Mutating a minibinder against a Streptomyces SnoaL-like protein

The starting design is a helical binder of 88 residues, set against a SnoaL-like domain-containing protein from Streptomyces.

Target: MPAPAASAGRYPAGDTGARELLEKVGTKGDSALVESLRPTSADYRAVFRPDFAGRAERFYRTRFWGGSPVPPGPWAQQGQTELKMWKATTEEIRDWTPAVRSNFPGGYADVKDEFNSGLTVYTWRYTRPGAERGLFFNGLVHVNGHWALFPKPWYVLHQ

Starting design: DELIEKLKGMSIEEKFEEAEKAIKIANRLVNSEDEEDRKIFEENLEDIAEFFEVLSDDFKSDPEDKERFYKIIDGSSPKLYPYLILIF

In silico complex, binder last:
């Protein structure tokens, strides 16, 4: 038997790992951590249906990862010390449930059928304590033993 | 909140004109070697993100408005574009 998923890195799957990762990039930033969120070709195939996966890989490689560095953080603005998180399974996104409609950016409606089943997608917001508004982010997924980022996947449709 | 009140009084065309101005200013600031310009860019990220969120909601059902919005976004410089995907 191979060793346990040592390649999962510092941040395990699930809500605890997501929260720890997002707190780190939000408050201190970490260029190596942000770079580690770059999806592999296998990640695109695991997350998206075959026809969309190729388009998504091409889009993110050229428009998000392929030019200037993705901002290394801190992703939270000054004083935005509170992290609020939401999640949905890819099945819930496909079903466009009331919770998804409330907690996910509306653009997910355009790509709700493009995800493979069995995954969880996170959205999150950094806010000032007690506040409702703040910078809003999306597209964090644990896949193939690590965390990867697919922000605003509906932008793929508008290439 | 100040941004939302400003948007209430605008026509759709005025909103697009403001979006184009915002992108042009953001491009200049993010590409600047001047630390003060980058600080201004960072200080305005939340307002810019809120503006584009509201604007996209206003024309969600109109294909021509959607296409125009993405054309504005697509014209962003390579240094600005990751911010647009990440948070705008």
């Amino acid at each position: 038997m191979p060793a346990p998923a040592a390649s999962a890195g510092r941040y395990p799957a699930g809500d605890t790992g997501a929260r720890e990762l997002l707190e780190k990039v939000g408050t201190k930033g970490d260029s190596a951590l942000v770079e580690s969120l770059r999806p592999t070709s296998a990640d695109y195939r695991a997350v998206f249906r075959p026809d969309f996966a190729g388009r998504a890989e091409r889009f993110y490689r050229t428009r998000f990862w392929g030019g200037s560095p993705v901002p290394p953080g801190p992703w939270a603005q000054q004083g935005q010390t509170e992290l609020k998180m939401w999640k949905a399974t890819t099945e819930e996104i496909r079903d466009w449930t009331p919770a998804v409609r409330s907690n996910f950016p509306g653009g997910y409606a355009d790509v709700k059928d493009e995800f493979n089943s069995g995954l969880t997608v996170y959205t999150w917001r950094y806010t000032r304590p007690g506040a409702e508004r703040g910078l809003f982010f999306n597209g964090l997924v644990h896949v193939n033993g690590h965390w990867a980022l697919f922000p605003k996947p509906w932008y793929v449709l508008h290439q | 909140d100040e941004l939302i009140e400003k948007l209430k009084g605008m026509s759709i065309e005025e909103k697009f004109e403001e979006a184009e101005k915002a992108i042009k200013i953001a491009n200049r600031l993010v590409n600047s070697e001047d630390e003060e310009d980058r600080k201004i860019f960072e200080e305005n990220l939340e307002d810019i993100a809120e503006f584009f969120e509201v604007l996209s909601d206003d024309f969600k059902s109109d294909p021509e408005d959607k296409e125009r919005f993405y054309k504005i976004i697509d014209g962003s410089s390579p240094k600005l574009y990751p911010y647009l995907i990440l948070i705008f």

Binder helix 3 makes mostly polar contacts with target loops around Gln77 and Arg133. Helix 4 meets target Arg63, Asp110 and Tyr155, while helix 5 lies against a hydrophobic patch including target Phe59, Phe64, Trp75 and Phe137. All structures and effects on binding here are computed, not measured. Mutations always refer to the binder.

1. What does Tyr81 to Phe do in helix 5? Prediction: the mutant ranks about level with the start, which is retained. Both rings rest on target Phe59 and Arg63, so the hydroxyl appears dispensable.

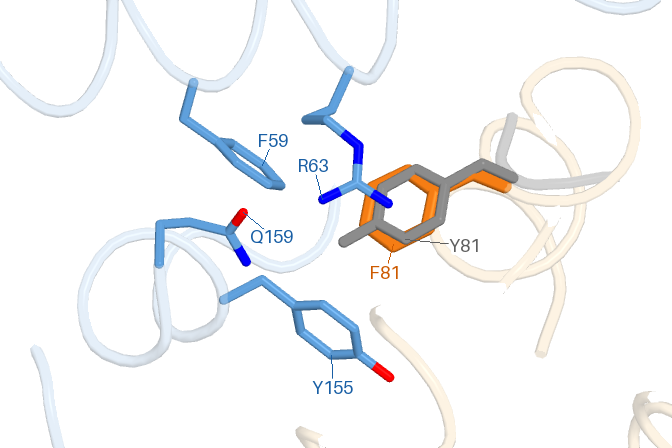
Tyr81 to Phe beside target Phe59, Arg63, Tyr155 and Gln159, with the old side chain gray, the new orange and target residues blue. These views use one predicted model apiece and draw its polar contacts as dashes; the text counts only contacts that most of the models share.

2. How do Lys60 to Gln in helix 3 and Tyr70 to His in helix 4 fare? Prediction: the modelled interface improves, and both carry forward. Gln60 hydrogen-bonds to target Asp110, where lysine had no lasting contact. The smaller His70 still packs against target Tyr155 and His158 but loses tyrosine's hydrogen bond to Trp154. Either mutation could be responsible.

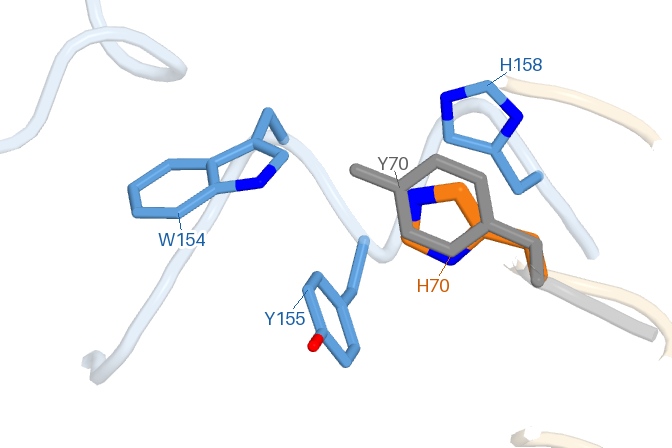
Tyr70 to His beside target Trp154, Tyr155 and His158.

3. What follows from Asp47 to Gly in helix 3 and Pro78 to Ile in helix 5? Prediction: the mutant is far inferior by the score and is dropped. Neither residue at 47 keeps contact with the target, and Ile78, like proline, only grazes the loop at target Ser68. Binder Asp74 loses its salt bridge to target Arg63. Glycine may loosen its helix, or proline may help shape the other.

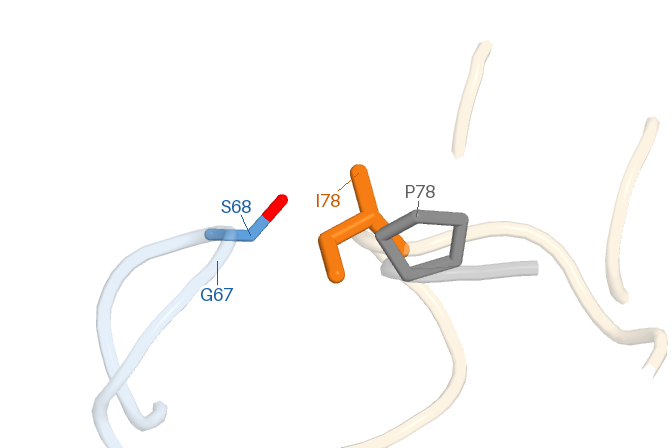
Pro78 to Ile near target Gly67 and Ser68.

4. What about Glu46 to Gly in helix 3, with Tyr81 to Phe and Leu86 to Ala in helix 5? Prediction: the modelled interaction gets much weaker, so none is kept. Gly46 loses the hydrogen bonds to target Gln77 and Gln80. Leu86 touched target Phe64, Pro71, Trp75 and Phe137, whereas alanine reaches only Phe64. Phe81 was neutral alone, making the two shortened side chains the likelier causes.

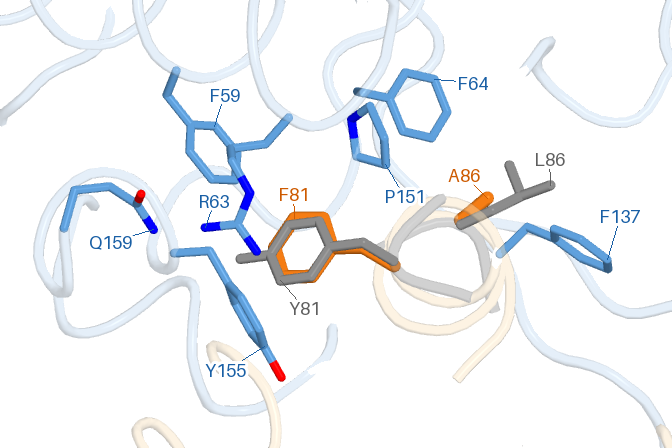
Leu86 to Ala and Tyr81 to Phe near target Phe59, Arg63, Phe64 and Phe137.

5. How does Glu50 to His in helix 3 compare? Prediction: it is superior by the score and becomes the best design so far. The salt bridge to target Arg133 goes, but packing against it remains, and binder Glu46 settles against target Gly134. A ring may suit this arginine's flat end better than an opposite charge does.

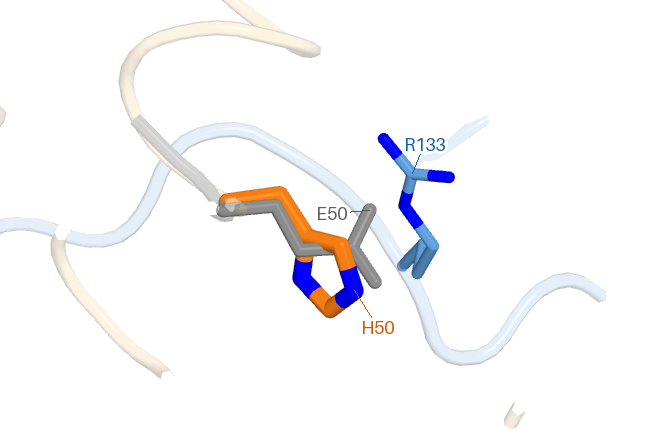
Glu50 to His beside target Arg133.

6. What does Leu45 to Ile do in helix 3? Prediction: it destabilizes the complex greatly, and leucine stays. Both isomers lie against target Gln77, so that contact explains little. Binder Glu46 loses a salt bridge to target Arg133, and Asp74 a backbone hydrogen bond to target Arg63. Perhaps branching nearer the backbone shifts the helix.

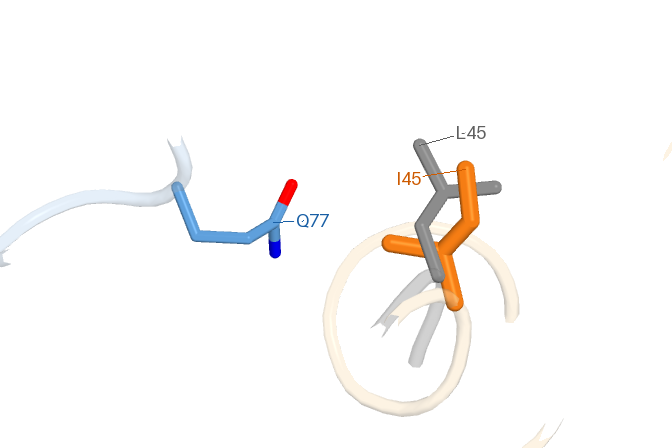
Leu45 to Ile beside target Gln77.

7. What comes of Glu43 to Ala in helix 3, Tyr81 to Leu in helix 5 and Phe88 to Asn at the tail? Prediction: the ranking hardly moves, and none is adopted. Position 43 only brushes target Gln77 either way. Leu81 keeps target Arg63 but loses Phe59 and Gln159. Asn88 trades a backbone hydrogen bond to target Lys152 for one to Phe136, and packs against both and Pro105. Gains may offset losses.

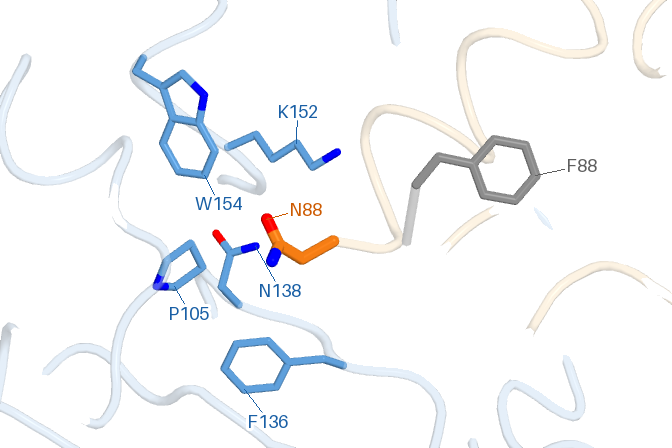
Phe88 to Asn near target Pro105, Phe136 and Lys152, with the old binder overlaid on the new pose.

8. How do Asp74 to Asn in helix 4, with Pro82 to Thr and Ile87 to Phe in helix 5, fare? Prediction: the modelled interaction gets stronger, and all three carry forward. Asn74 gives up the salt bridge to target Arg63 but hydrogen-bonds to the backbone of target His158. Thr82 adds target Val70 to its Phe64 contact. Phe87 extends beyond target Leu135 and Phe137 to Pro71 and Trp75. Fuller hydrophobic coverage plausibly helps, though no mutation is isolated.

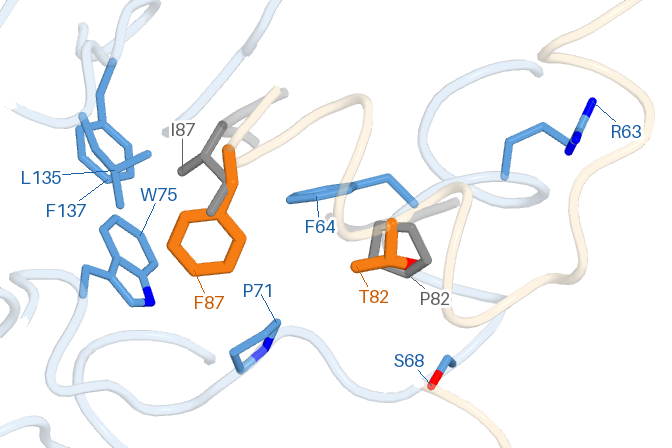
Ile87 to Phe and Pro82 to Thr near target Phe64, Pro71, Trp75, Leu135 and Phe137.

9. What about Glu67 to Asp in helix 4, with Lys79 to His and Leu86 to Tyr in helix 5? Prediction: the mutant ranks far worse and is discarded. It cannot be placed reliably, so its contacts are unknown. Previously, Glu67 hydrogen-bonded to target His158, Lys79 rested on target Ser68, and Leu86 sat in the hydrophobic patch. A bulky, polar tyrosine might fit poorly there, but the other mutations could contribute.

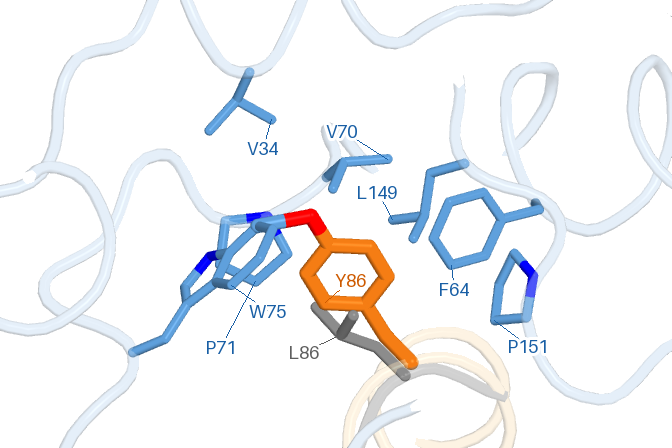
Leu86 to Tyr near target Phe64, Val70, Pro71 and Trp75.

10. What follows from His50 to Glu in helix 3, Thr82 to Pro in helix 5 and Phe88 to Leu at the tail? Prediction: the modelled interface deteriorates, so none is kept. Glu50 restores the salt bridge to target Arg133, Pro82 loses target Val70, and position 88 still only skims target Lys152. This fits the earlier preference for His50, without settling each mutation's share.

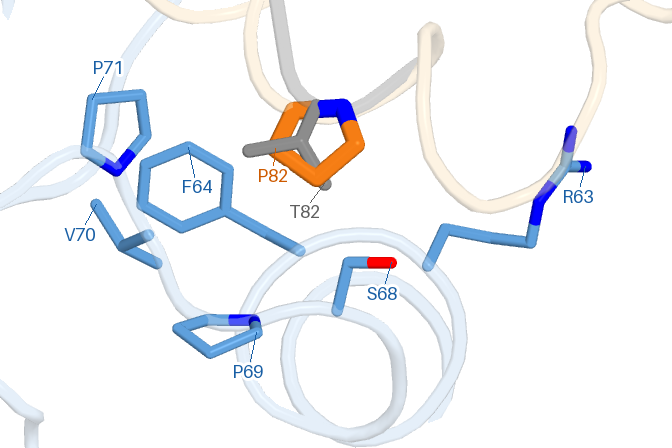
Thr82 to Pro near target Phe64 and Val70.

11. How does Ile85 to Leu in helix 5 compare? Prediction: it ranks about the same, and isoleucine stays. Leucine keeps target Phe59, Phe64 and Tyr155, exchanging packing on Arg63 and Pro151 for Lys152. This aromatic pocket seems to accept either shape.

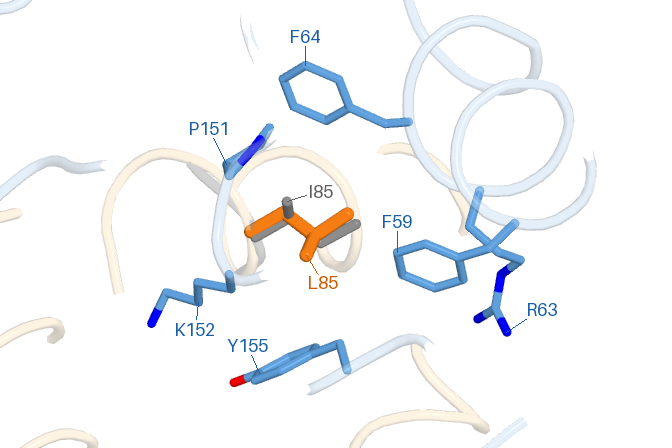
Ile85 to Leu among target Phe59, Phe64, Pro151 and Tyr155.

12. What happens with Asn27 to Ser in helix 2, His70 to Tyr in helix 4 and Ile85 to Leu in helix 5? Prediction: the mutant is inferior by the score and is dropped. Position 27 has no persistent target contact, Tyr70 regains its hydrogen bond to target Trp154, and Leu85 packs as it did alone. Since Leu85 was neutral, this suggests histidine suits position 70 better, although Ser27 could act indirectly.

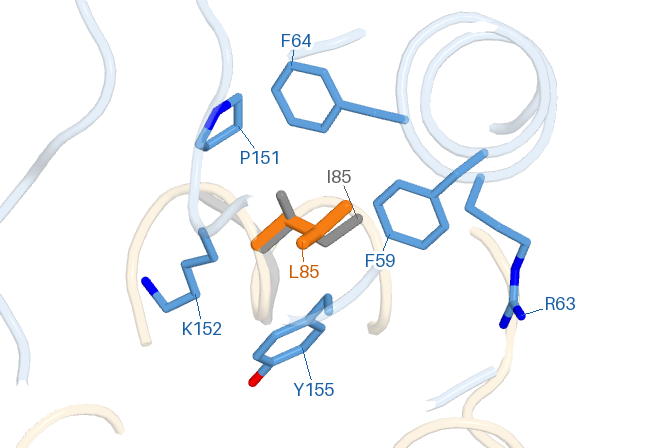
Ile85 to Leu near target Phe59, Phe64, Lys152 and Tyr155.

13. What does Leu84 to Phe do in helix 5? Prediction: the modelled interaction is essentially unchanged, and leucine remains. Both residues bond to target Lys152 through the backbone, which may explain why the side chain matters little.

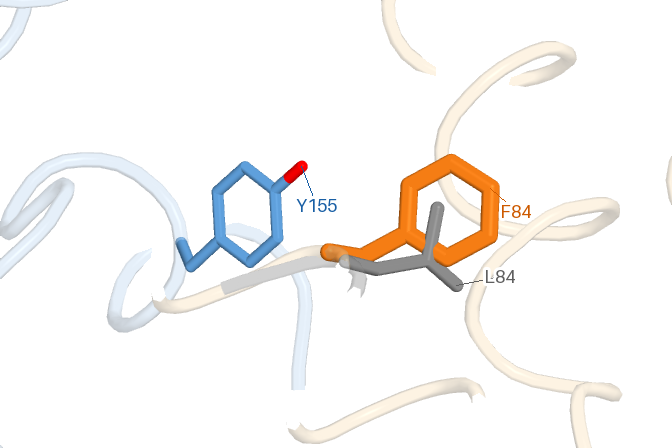
Leu84 to Phe near target Tyr155.

14. And Leu84 to Tyr? Prediction: it also ranks level and is not adopted. Tyrosine packs against target Lys152 and Tyr155 and hydrogen-bonds to the latter. However, binder positions 84 and 85 lose their backbone bonds to target Lys152, possibly cancelling the gain.

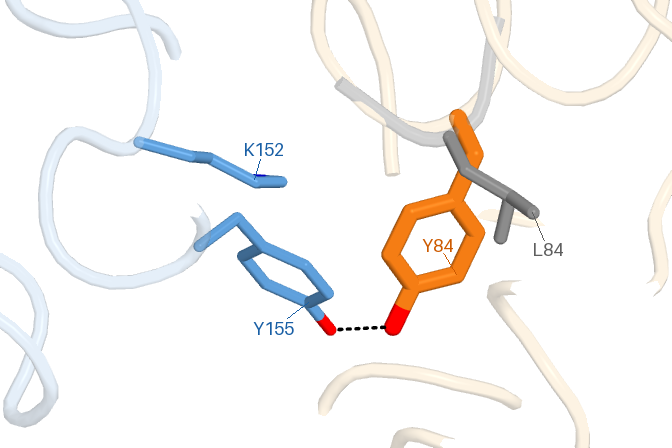
Leu84 to Tyr beside target Lys152 and Tyr155.

15. How does Ile73 to Val in helix 4 fare? Prediction: the modelled interface holds steady, and isoleucine is retained. The shorter valine scarcely reaches target Tyr155, where isoleucine packed, suggesting a minor contact.

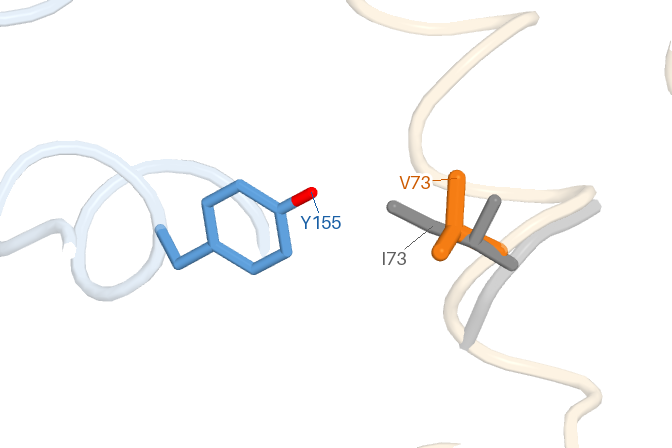
Ile73 to Val near target Tyr155.

16. What comes of Lys66 to Asn in helix 4? Prediction: the ranking is much the same, so lysine stays. The salt bridge to target Asp110 gives way to glancing contact with Asp110 and His158. That charge pair appears to add little.

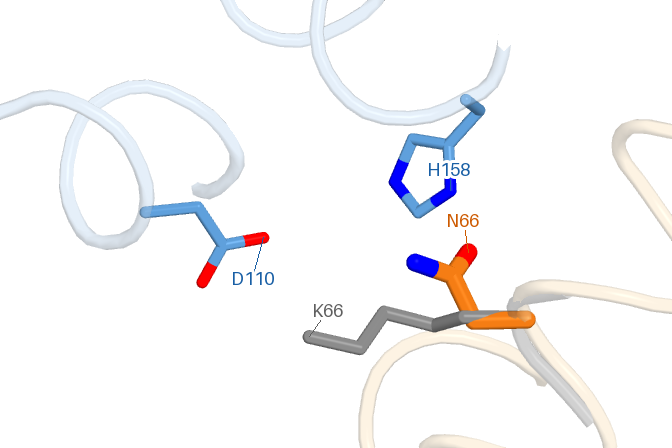
Lys66 to Asn near target Asp110 and His158.

The overall best is mutant 8, which carries His50, Gln60, His70, Asn74, Thr82 and Phe87. It ranks far better than the start, and its interface is confidently predicted.

Final design: DELIEKLKGMSIEEKFEEAEKAIKIANRLVNSEDEEDRKIFEENLEDIAHFFEVLSDDFQSDPEDKERFHKIINGSSPKLYTYLILFF

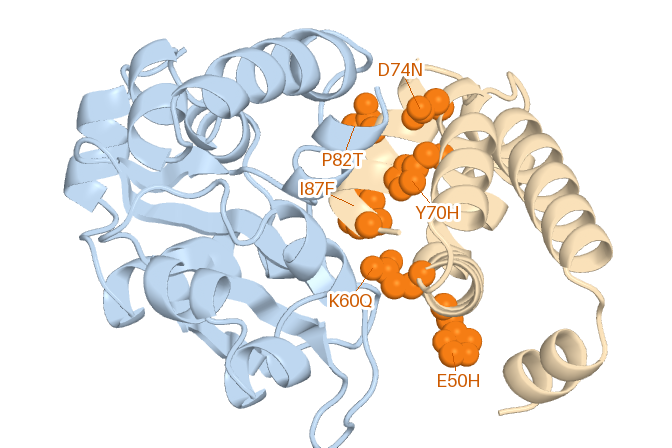
The final complex, with the target pale blue, the binder pale orange and side chains that differ from the start as orange spheres.

The predictions favor covering the target's hydrophobic patch with helix 5: Ile or Leu at 85 against target Phe59, Phe64 and Tyr155, with Leu86 and Phe87 against target Pro71, Trp75 and Phe137. On helix 3 they favor Leu45 beside target Gln77, a hydrogen-bonding Glu46 and His50 against target Arg133. Support for Glu46, Gln60, His70, Asn74, Thr82, Leu86 and Phe87 comes only from combined mutations. Positions 66, 73, 81 and 84 tolerate the substitutions tried, and salt bridges are no guarantee of a better rank.

The predictions argue most directly against Ile45. Less certainly, because other mutations accompanied them, they disfavor Gly at 46 or 47, Ile at 78, and Ala or Tyr at 86.